# Editing a minibinder against Coemansia profilin

Target, profilin from Coemansia: MSGWDQYVQQIASMGGVEKVAIVGEYHDASTNAVQKSVWAKNSGFKDDAASTKCLLDLLDFQNNIPTFQASGIYPEPNVKFMFVRPDENYIVGKKNQDTLYVVSFKQGVFVVIHNSEGVAGNILNTVNKLADHIRTSYGA

Starting minibinder, 68 residues: SSSLSEEEEEERRRGAPPPPPPEDQIRFLEELAEDMEEEVKRTGDPKGRRQLERFREAFEEMKREAAQ

The predicted pose of the binder on its target:
């Protein structure tokens, strides 16, 4: 189990949290290639190519705010969250009683979906603090 | 460092960078749990108390697995 998996498990433990992923962009010095990938996720997100593409597309969320406002946010194929609000480092979406956060830590994003049992402010605050921790660890 | 653990090699092969060092991760999660405790005390929210309990249980399990 990687340390990225451990962050996913900590967020998922908070009750009401159904789906958690960490998606990132990494420059592999051995290949000199920039790679976008899902670094970790729980079983709530599917592994297939379409589901992975939806997550990878969220890496660029800060450049897509007008699209999200007009058309919604799709963290999964055919699953639309209505855009609620932006912030400097994250966005919030809502679908029925489910809430979506996409939170940037610069090299990547947390993607978190919780249901109505989740304490929204606590979950978002935890994810924001994790994002700050990661940014600080990599000198950003 | 000059050597990589088995987990670090697997992460490199998967295209993810190494995560923060385990000791930094543990220290951060302890501080985060303390911050959550302070917020729960301030608000008195029983849902927040249950969240904190679950968070701490998962954190203790993580520490047990790391010690194996």
């Amino acid at each position: 189990m990687s340390g990225w998996d451990q962050y996913v498990q900590q967020i998922a433990s908070m009750g009401g949290v159904e789906k958690v992923a960490i998606v990132g962009e990494y420059h592999d010095a051995s290949t000199n290639a920039v790679q976008k990938s899902v670094w970790a996720k729980n079983s709530g997100f599917k592994d297939d190519a379409a589901s992975t593409k939806c997550l990878l597309d969220l890496l660029d969320f800060q450049n897509n705010i007008p699209t999200f406002q007009a058309s919604g946010i799709y963290p999964e194929p055919n699953v639309k969250f209505m855009f609620v609000r932006p912030d400097e480092n994250y966005i919030v979406g809502k679908k029925n009683q489910d809430t979506l956060y996409v939170v940037s830590f610069k090299q990547g994003v947390f993607v978190v979906i919780h249901n109505s049992e989740g304490v929204a402010g606590n979950i978002l605050n935890t994810v924001n603090k994790l994002a700050d921790h990661i940014r600080t660890s990599y000198g950003a | 460092s000059s050597s990589l653990s088995e987990e670090e090699e697997e992460e490199r092969r998967r295209g993810a960078p190494p995560p923060p060092p385990p000791e930094d991760q543990i220290r951060f999660l302890e501080e985060l749990a303390e911050d959550m405790e302070e917020e729960v005390k301030r608000t008195g929210d029983p849902k927040g108390r249950r969240q904190l309990e679950r968070f701490r249980e998962a954190f203790e399990e993580m520490k047990r697995e790391a010690a194996q």

The site had two main parts. A proline-rich binder loop, following helix 1, lay across the target's aromatic residues Trp4, Tyr7, Tyr26, Trp39 and Tyr138. Binder helices 2 and 3 covered the neighboring surface, including target Gln10, Met14, Asn122, Lys129 and His133.

All outcomes were computed from structures that were themselves predicted, so nothing here was measured. Each candidate was made from, and compared with, the best design at that point, called the parent sequence. Edits always refer to the binder.

## The loop at target Trp39 and the helical face

The first candidate was A16T, at a loop alanine that rested against target Trp39. The modelled interaction got weaker. Threonine still met Trp39 but found no new partner, so its branched, polar side chain may have suited the ring less well than a methyl group.

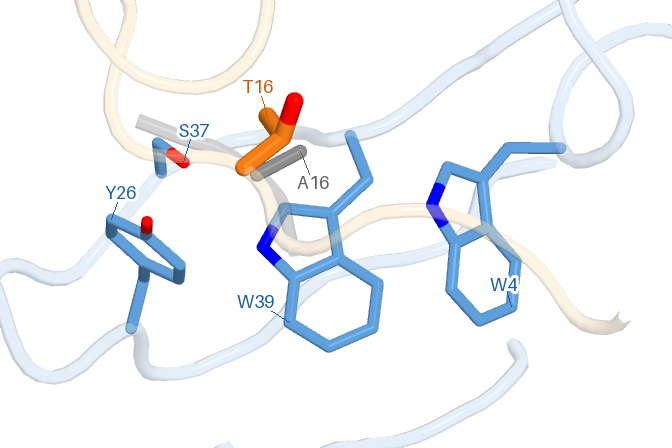
A16T, with the old side chain in gray, the new one in orange and target Trp4, Tyr26, Ser37 and Trp39 in blue. Each close-up shows one of several predicted models, with close polar atoms joined by dashes; the discussion ignores those that don't recur across predictions.

E7S/A16I changed the same alanine along with binder Glu7, which lay against target Met1. The pair came out behind in the prediction. Ser7 had no lasting contact, while Ile16 stayed on target Trp39. The lost helix contact, the bulkier loop residue or both could have been responsible.

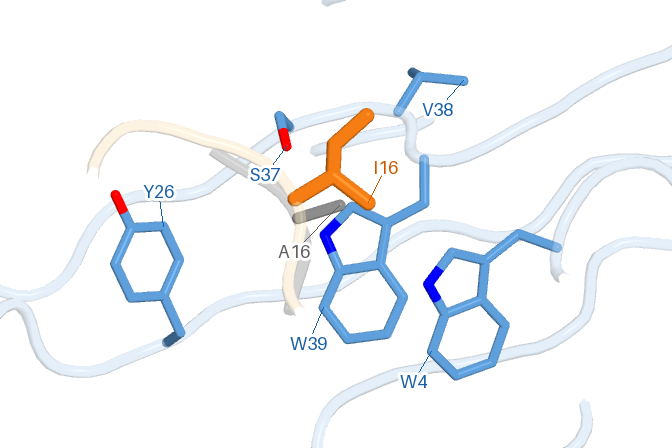
A16I beside target Trp4, Tyr26, Ser37, Val38 and Trp39.

In helix 2, F28H replaced a ring that touched target Lys129, Leu130 and His133. It was predicted to be damaging. Histidine kept only His133, although binder Leu32 picked up target Leu130 and binder Met36 reached target Met14. A smaller, more polar ring probably covered the leucine and the lysine's hydrocarbon stem less well.

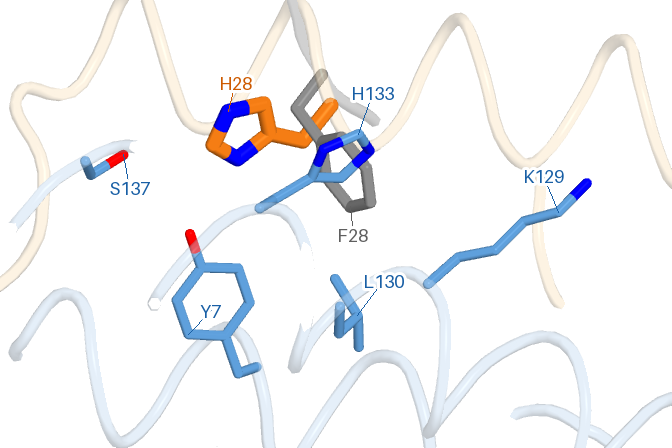
F28H with target Tyr7, Lys129, Leu130, His133 and Ser137.

A16G removed the methyl group that sat on target Trp39, and the predicted binding weakened. Glycine only grazed target Tyr26, Ser37 and Trp39. Besides giving up a small hydrophobic contact, it may have made the loop too flexible.

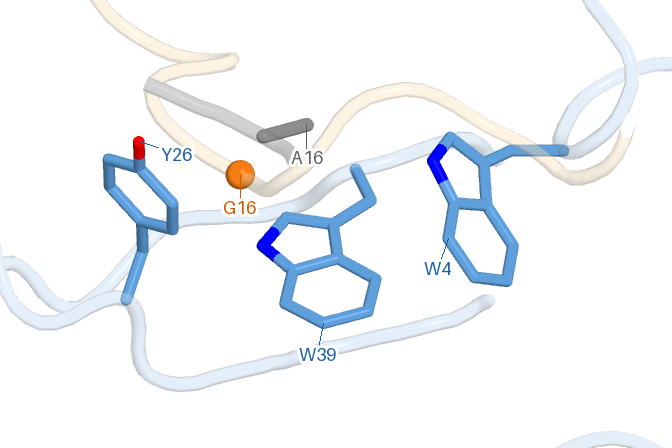
A16G near target Trp4, Tyr26 and Trp39.

R54F/F55W altered helix 3, where Arg54 lay against target Gly15 and Phe55 against target Gln10 and Met14. This candidate fell far behind in the prediction. Phe54 merely brushed target Gln9, and Trp55 hydrogen-bonded to target Gln10 and Ser13 but left Met14. Binder Gln51 also lost its contact with target Val119 and its hydrogen bonds to Asn122 and the Met14 backbone. The two large rings probably disturbed how the helix sat, though their effects could not be separated.

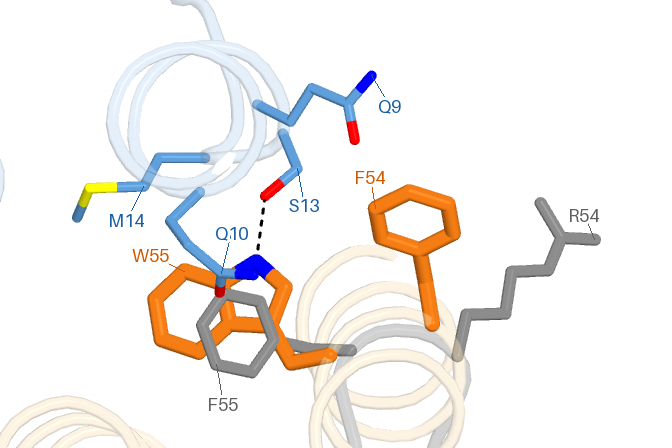
R54F/F55W, with the old binder laid onto the new pose, beside target Gln9, Gln10, Ser13 and Met14.

## Around the target's N-terminus

E65Q took the charge off a helix 3 residue that only skimmed target Met1. The modelled interaction was essentially unchanged. Gln65 had no regular partner, and binder Arg54 slipped off target Gly15, suggesting that neither contact contributed much.

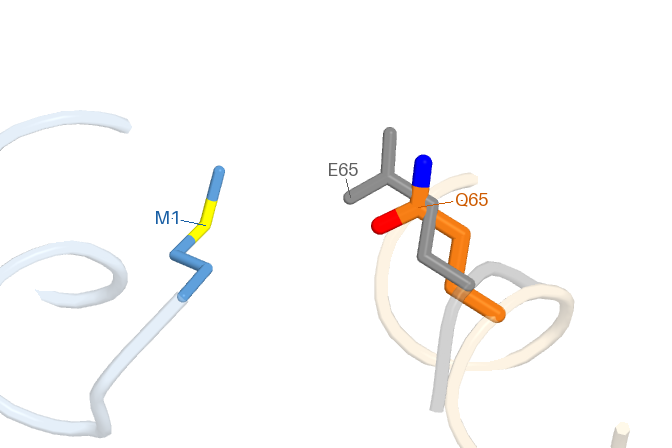
E65Q and target Met1.

A16L put a longer hydrophobic side chain in place of the alanine on target Trp39. The prediction placed it behind the parent sequence, even though leucine reached both target Trp4 and Trp39. The contacts alone did not explain this. With threonine, isoleucine and glycine also in losing candidates, the position seemed to prefer alanine's size.

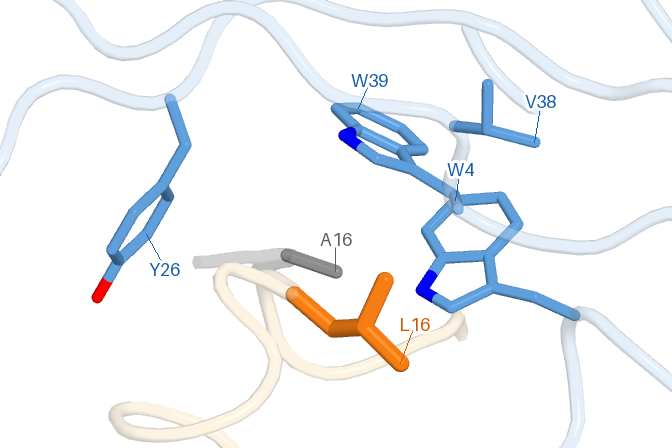
A16L among target Trp4, Tyr26, Val38 and Trp39.

E11A shortened a helix 1 glutamate that had faint contact with target Ser2, Gly3 and Trp4. It was predicted to be tolerated, with no advantage. Ala11 made no lasting contact, while binder Arg14 gained a salt bridge to target Asp5 and hydrogen bonds to target Ser2 and the Trp39 backbone. Such polar links may have added little because they compete with water.

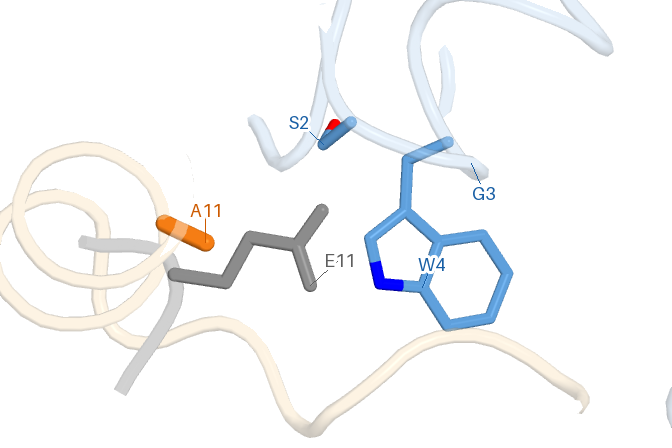
E11A beside target Ser2, Gly3 and Trp4.

E11Q/M62A edited that glutamate again and trimmed binder Met62, which leaned on target Gln6. The candidate came out level in the prediction. Gln11 kept the same faint contacts, and Ala62 hardly reached Gln6. Binder Arg14 again engaged target Asp5 and the Trp39 backbone, while binder Arg54 moved from target Gly15 to Ser13. Met62 looked dispensable, unless these gains masked its loss.

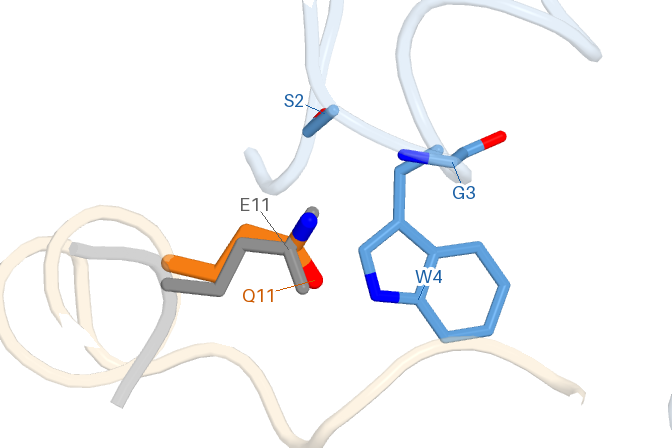
E11Q beside target Ser2, Gly3 and Trp4.

## Helix 3 at target Ser13 and Met14

R54G removed the long side chain that rested on target Gly15. The modelled interaction got stronger, and this candidate became the parent sequence. The backbones of binder Gly54 and Phe55 now hydrogen-bonded to target Ser13, and binder Gln51 switched its bond from the backbone of target Met14 to that of Gly15. Losing bulk probably let the helix settle closer, which would also fit the poor showing of the pair containing Phe54.

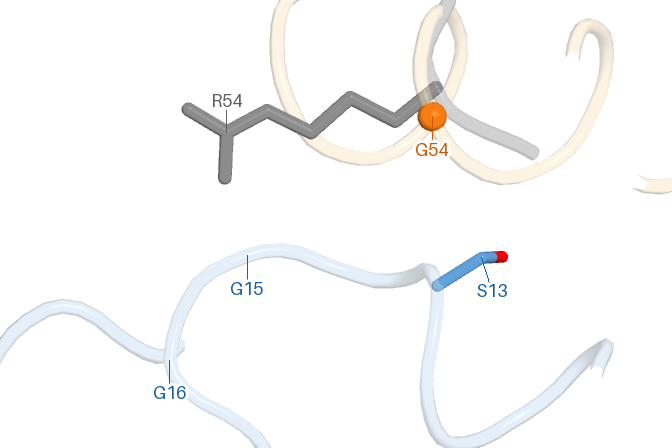
R54G with target Ser13, Gly15 and Gly16.

F55Q replaced the phenylalanine that covered target Gln10 and Met14 and bonded through its backbone to Gln10 and Ser13. The edit was predicted to be severely damaging. Glutamine retained only the Met14 contact. The backbone bonds from binder Gly54 to target Ser13 and from binder Phe59 to target Gln10 also disappeared, although binder Met36 reached target Asn122. The ring appeared to anchor the helix so that those bonds could form.

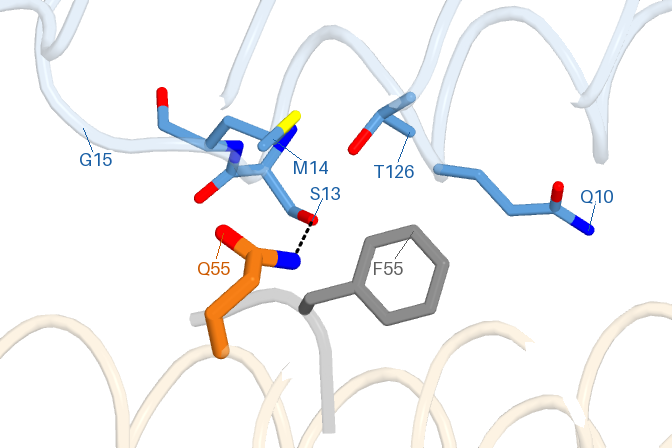
F55Q among target Gln10, Ser13, Met14, Gly15 and Thr126.

## The aromatic patch and the flanks of helix 3

P17M/A58R changed two separate regions. Binder Pro17 touched target Tyr26 and Trp39 and made a backbone hydrogen bond to Trp4, while binder Ala58 scarcely reached target Gln9, Gln10 and Ser13. The pair came out ahead in the prediction, and both edits were carried forward. Met17 kept proline's interactions and also nestled against target Trp4, Gln107 and Tyr138. Arg58 lay along target Gln9, Gln10 and Ser13 and hydrogen-bonded to Gln6. Both longer side chains plausibly filled unused space, so neither could take sole credit.

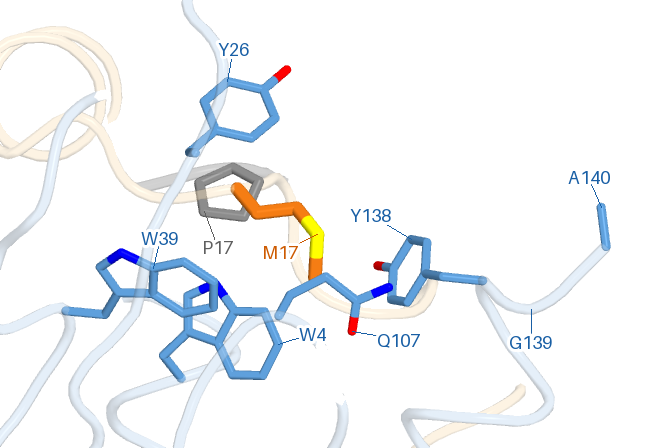
P17M with target residues including Trp4, Tyr26, Trp39, Gln107 and Tyr138.

K47L swapped out a helix 3 lysine that contacted target Glu117 and Val119. Predicted binding stayed about the same. Leucine only brushed Val119, so the lysine's contacts and charge apparently mattered little.

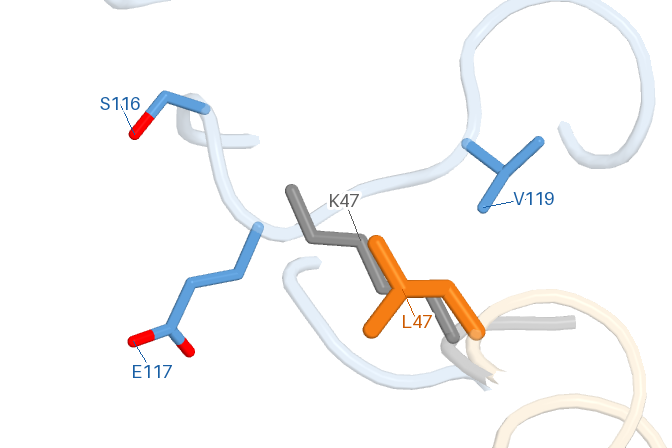
K47L near target Ser116, Glu117 and Val119.

G15E added a charged side chain to a binder loop glycine in light contact with target Tyr26, Gln35, Ser37 and Trp39. The modelled interaction weakened. The pose shifted, and Glu15 found no steady partner. Binder Ala16 moved from target Trp39 to Tyr26, binder Pro18 moved onto Trp39, and binder Met17 lost its hold on target Trp4. Glycine's small size or backbone freedom may have been needed to keep the loop in register.

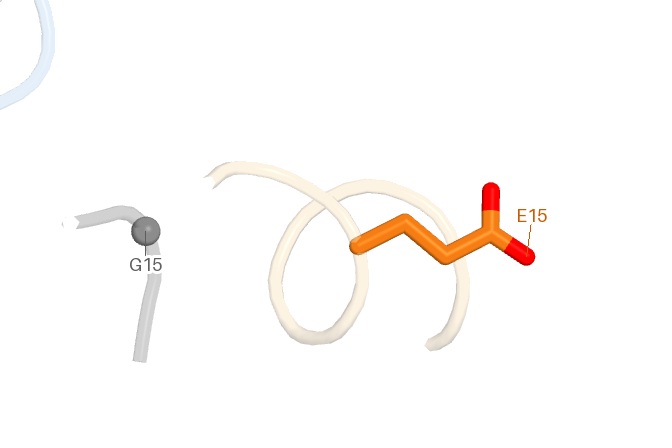
G15E, with the old binder laid onto the new pose and no target residue close enough to be drawn.

## Contacts along the three binder helices

In E11I/M36L, binder Glu11 began with no consistent contact, and Met36 in helix 2 only grazed target Met14 and Thr126. The combination was predicted to be advantageous and became the parent sequence. Ile11 settled against target Ser2, and Leu36 against target Met14 and Asn122. Among other shifts, binder Arg14 formed a salt bridge with target Asp5 and binder Leu32 met target Leu130, while binder Phe59 lost its bond to target Gln10. The same salt bridge had appeared earlier without benefit, so closer packing at one or both edited positions was the likelier cause.

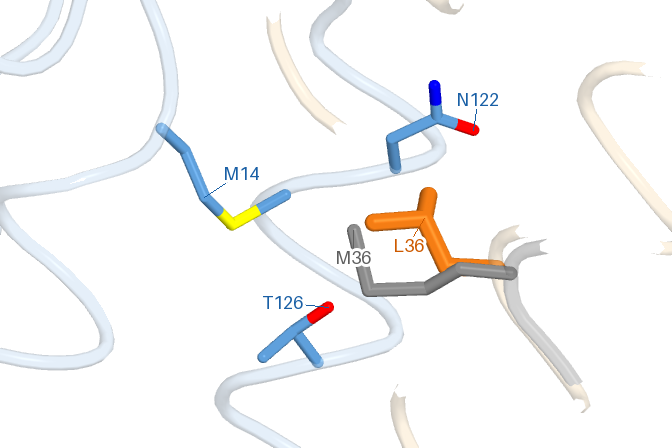
M36L with target Met14, Asn122 and Thr126.

R50Y/F55Y replaced an arginine salt-bridged to target Glu117 and added a hydroxyl to the ring on target Gln10 and Met14. The prediction showed no real change. Tyr50 traded the salt bridge for contact with target Gly15, and Tyr55 kept phenylalanine's interactions, although binder Gly54 lost its bond to target Ser13. Set beside the glutamine and tryptophan candidates, this suggested that position 55 suited a single aromatic ring.

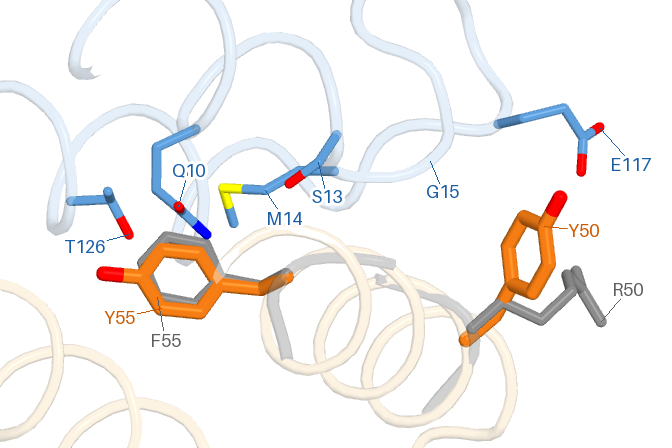
R50Y/F55Y among target Gln10, Ser13, Met14, Gly15, Glu117 and Thr126.

F28W enlarged the helix 2 ring lying on target Lys129, Leu130 and His133. It came out even with the parent sequence in the prediction. Tryptophan kept His133 and exchanged the other two for target Ile134 and Ser137, while a few helix 1 and loop contacts dropped away. Unlike histidine, it seemed to cover enough new surface to offset what it gave up.

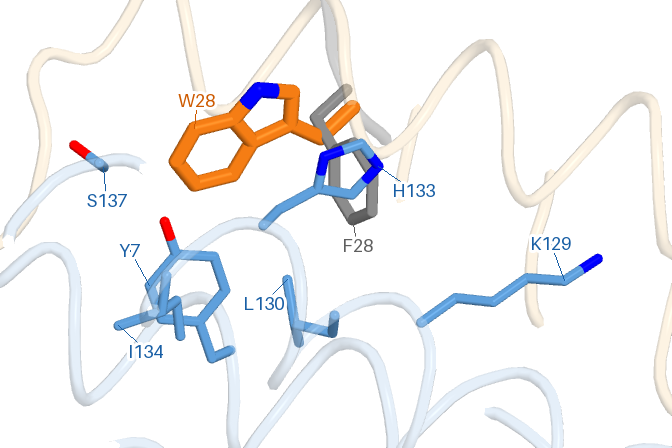
F28W with target Tyr7, Lys129, Leu130, His133, Ile134 and Ser137.

R58V shortened the arginine that hydrogen-bonded to target Gln6 and lay along Gln9, Gln10 and Ser13. The modelled interaction held steady, and the edit was not kept. Valine lost the Gln6 bond but preserved the other contacts, and the backbones of binder Phe55 and Phe59 regained bonds to target Ser13 and Gln10, respectively. Covering this surface may have mattered more than carrying a charge.

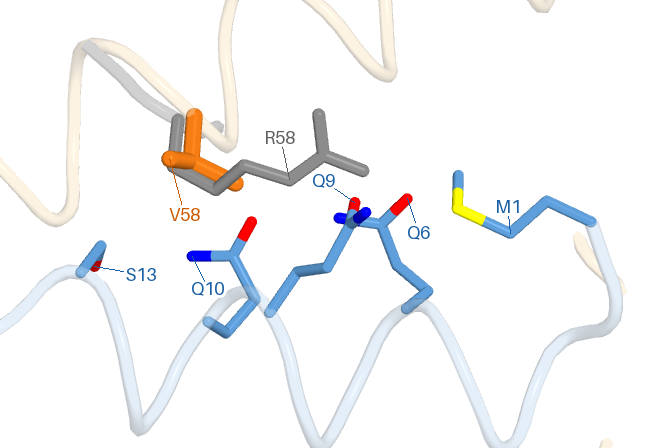
R58V beside target Met1, Gln6, Gln9, Gln10 and Ser13.

## The interface as a whole

The best design was E11I/P17M/M36L/R54G/A58R. It came out far ahead of the start in the prediction, and its interface was modelled with confidence.

Final sequence: SSSLSEEEEEIRRRGAMPPPPPEDQIRFLEELAEDLEEEVKRTGDPKGRRQLEGFRERFEEMKREAAQ

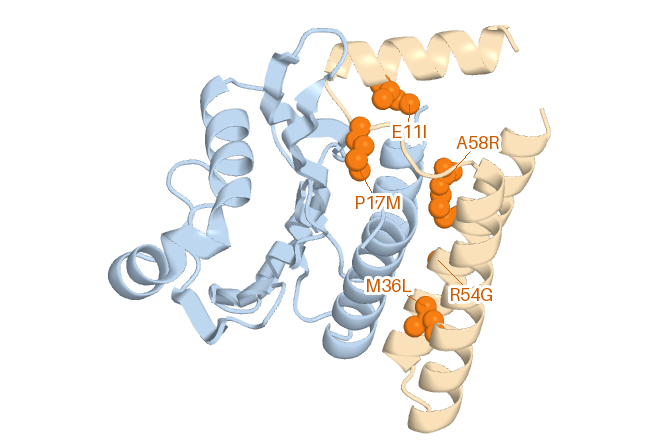
The whole final complex, with the target in pale blue, the binder in pale orange and side chains that differ from the start as orange spheres.

On the target's aromatic patch, the predictions favored a binder loop with glycine at 15 and alanine at 16. Binder Pro18, Pro19 and Pro20 lay across target Trp4, Tyr7, Tyr26 and Tyr138, but were never varied. On the helical face, they favored a large hydrophobic ring at binder position 28, a phenylalanine-sized ring at 55 over target Gln10 and Met14, and glycine at 54 beside target Ser13.

Binder Met17 with Arg58, and Ile11 with Leu36, were favored as pairs, and valine served about as well at 58. Charges at binder positions 47, 50 and 65 appeared optional. The changes to avoid, according to the predictions, were glutamate at 15, a larger or smaller residue at 16, histidine at 28, glutamine at 55, and phenylalanine at 54 together with tryptophan at 55.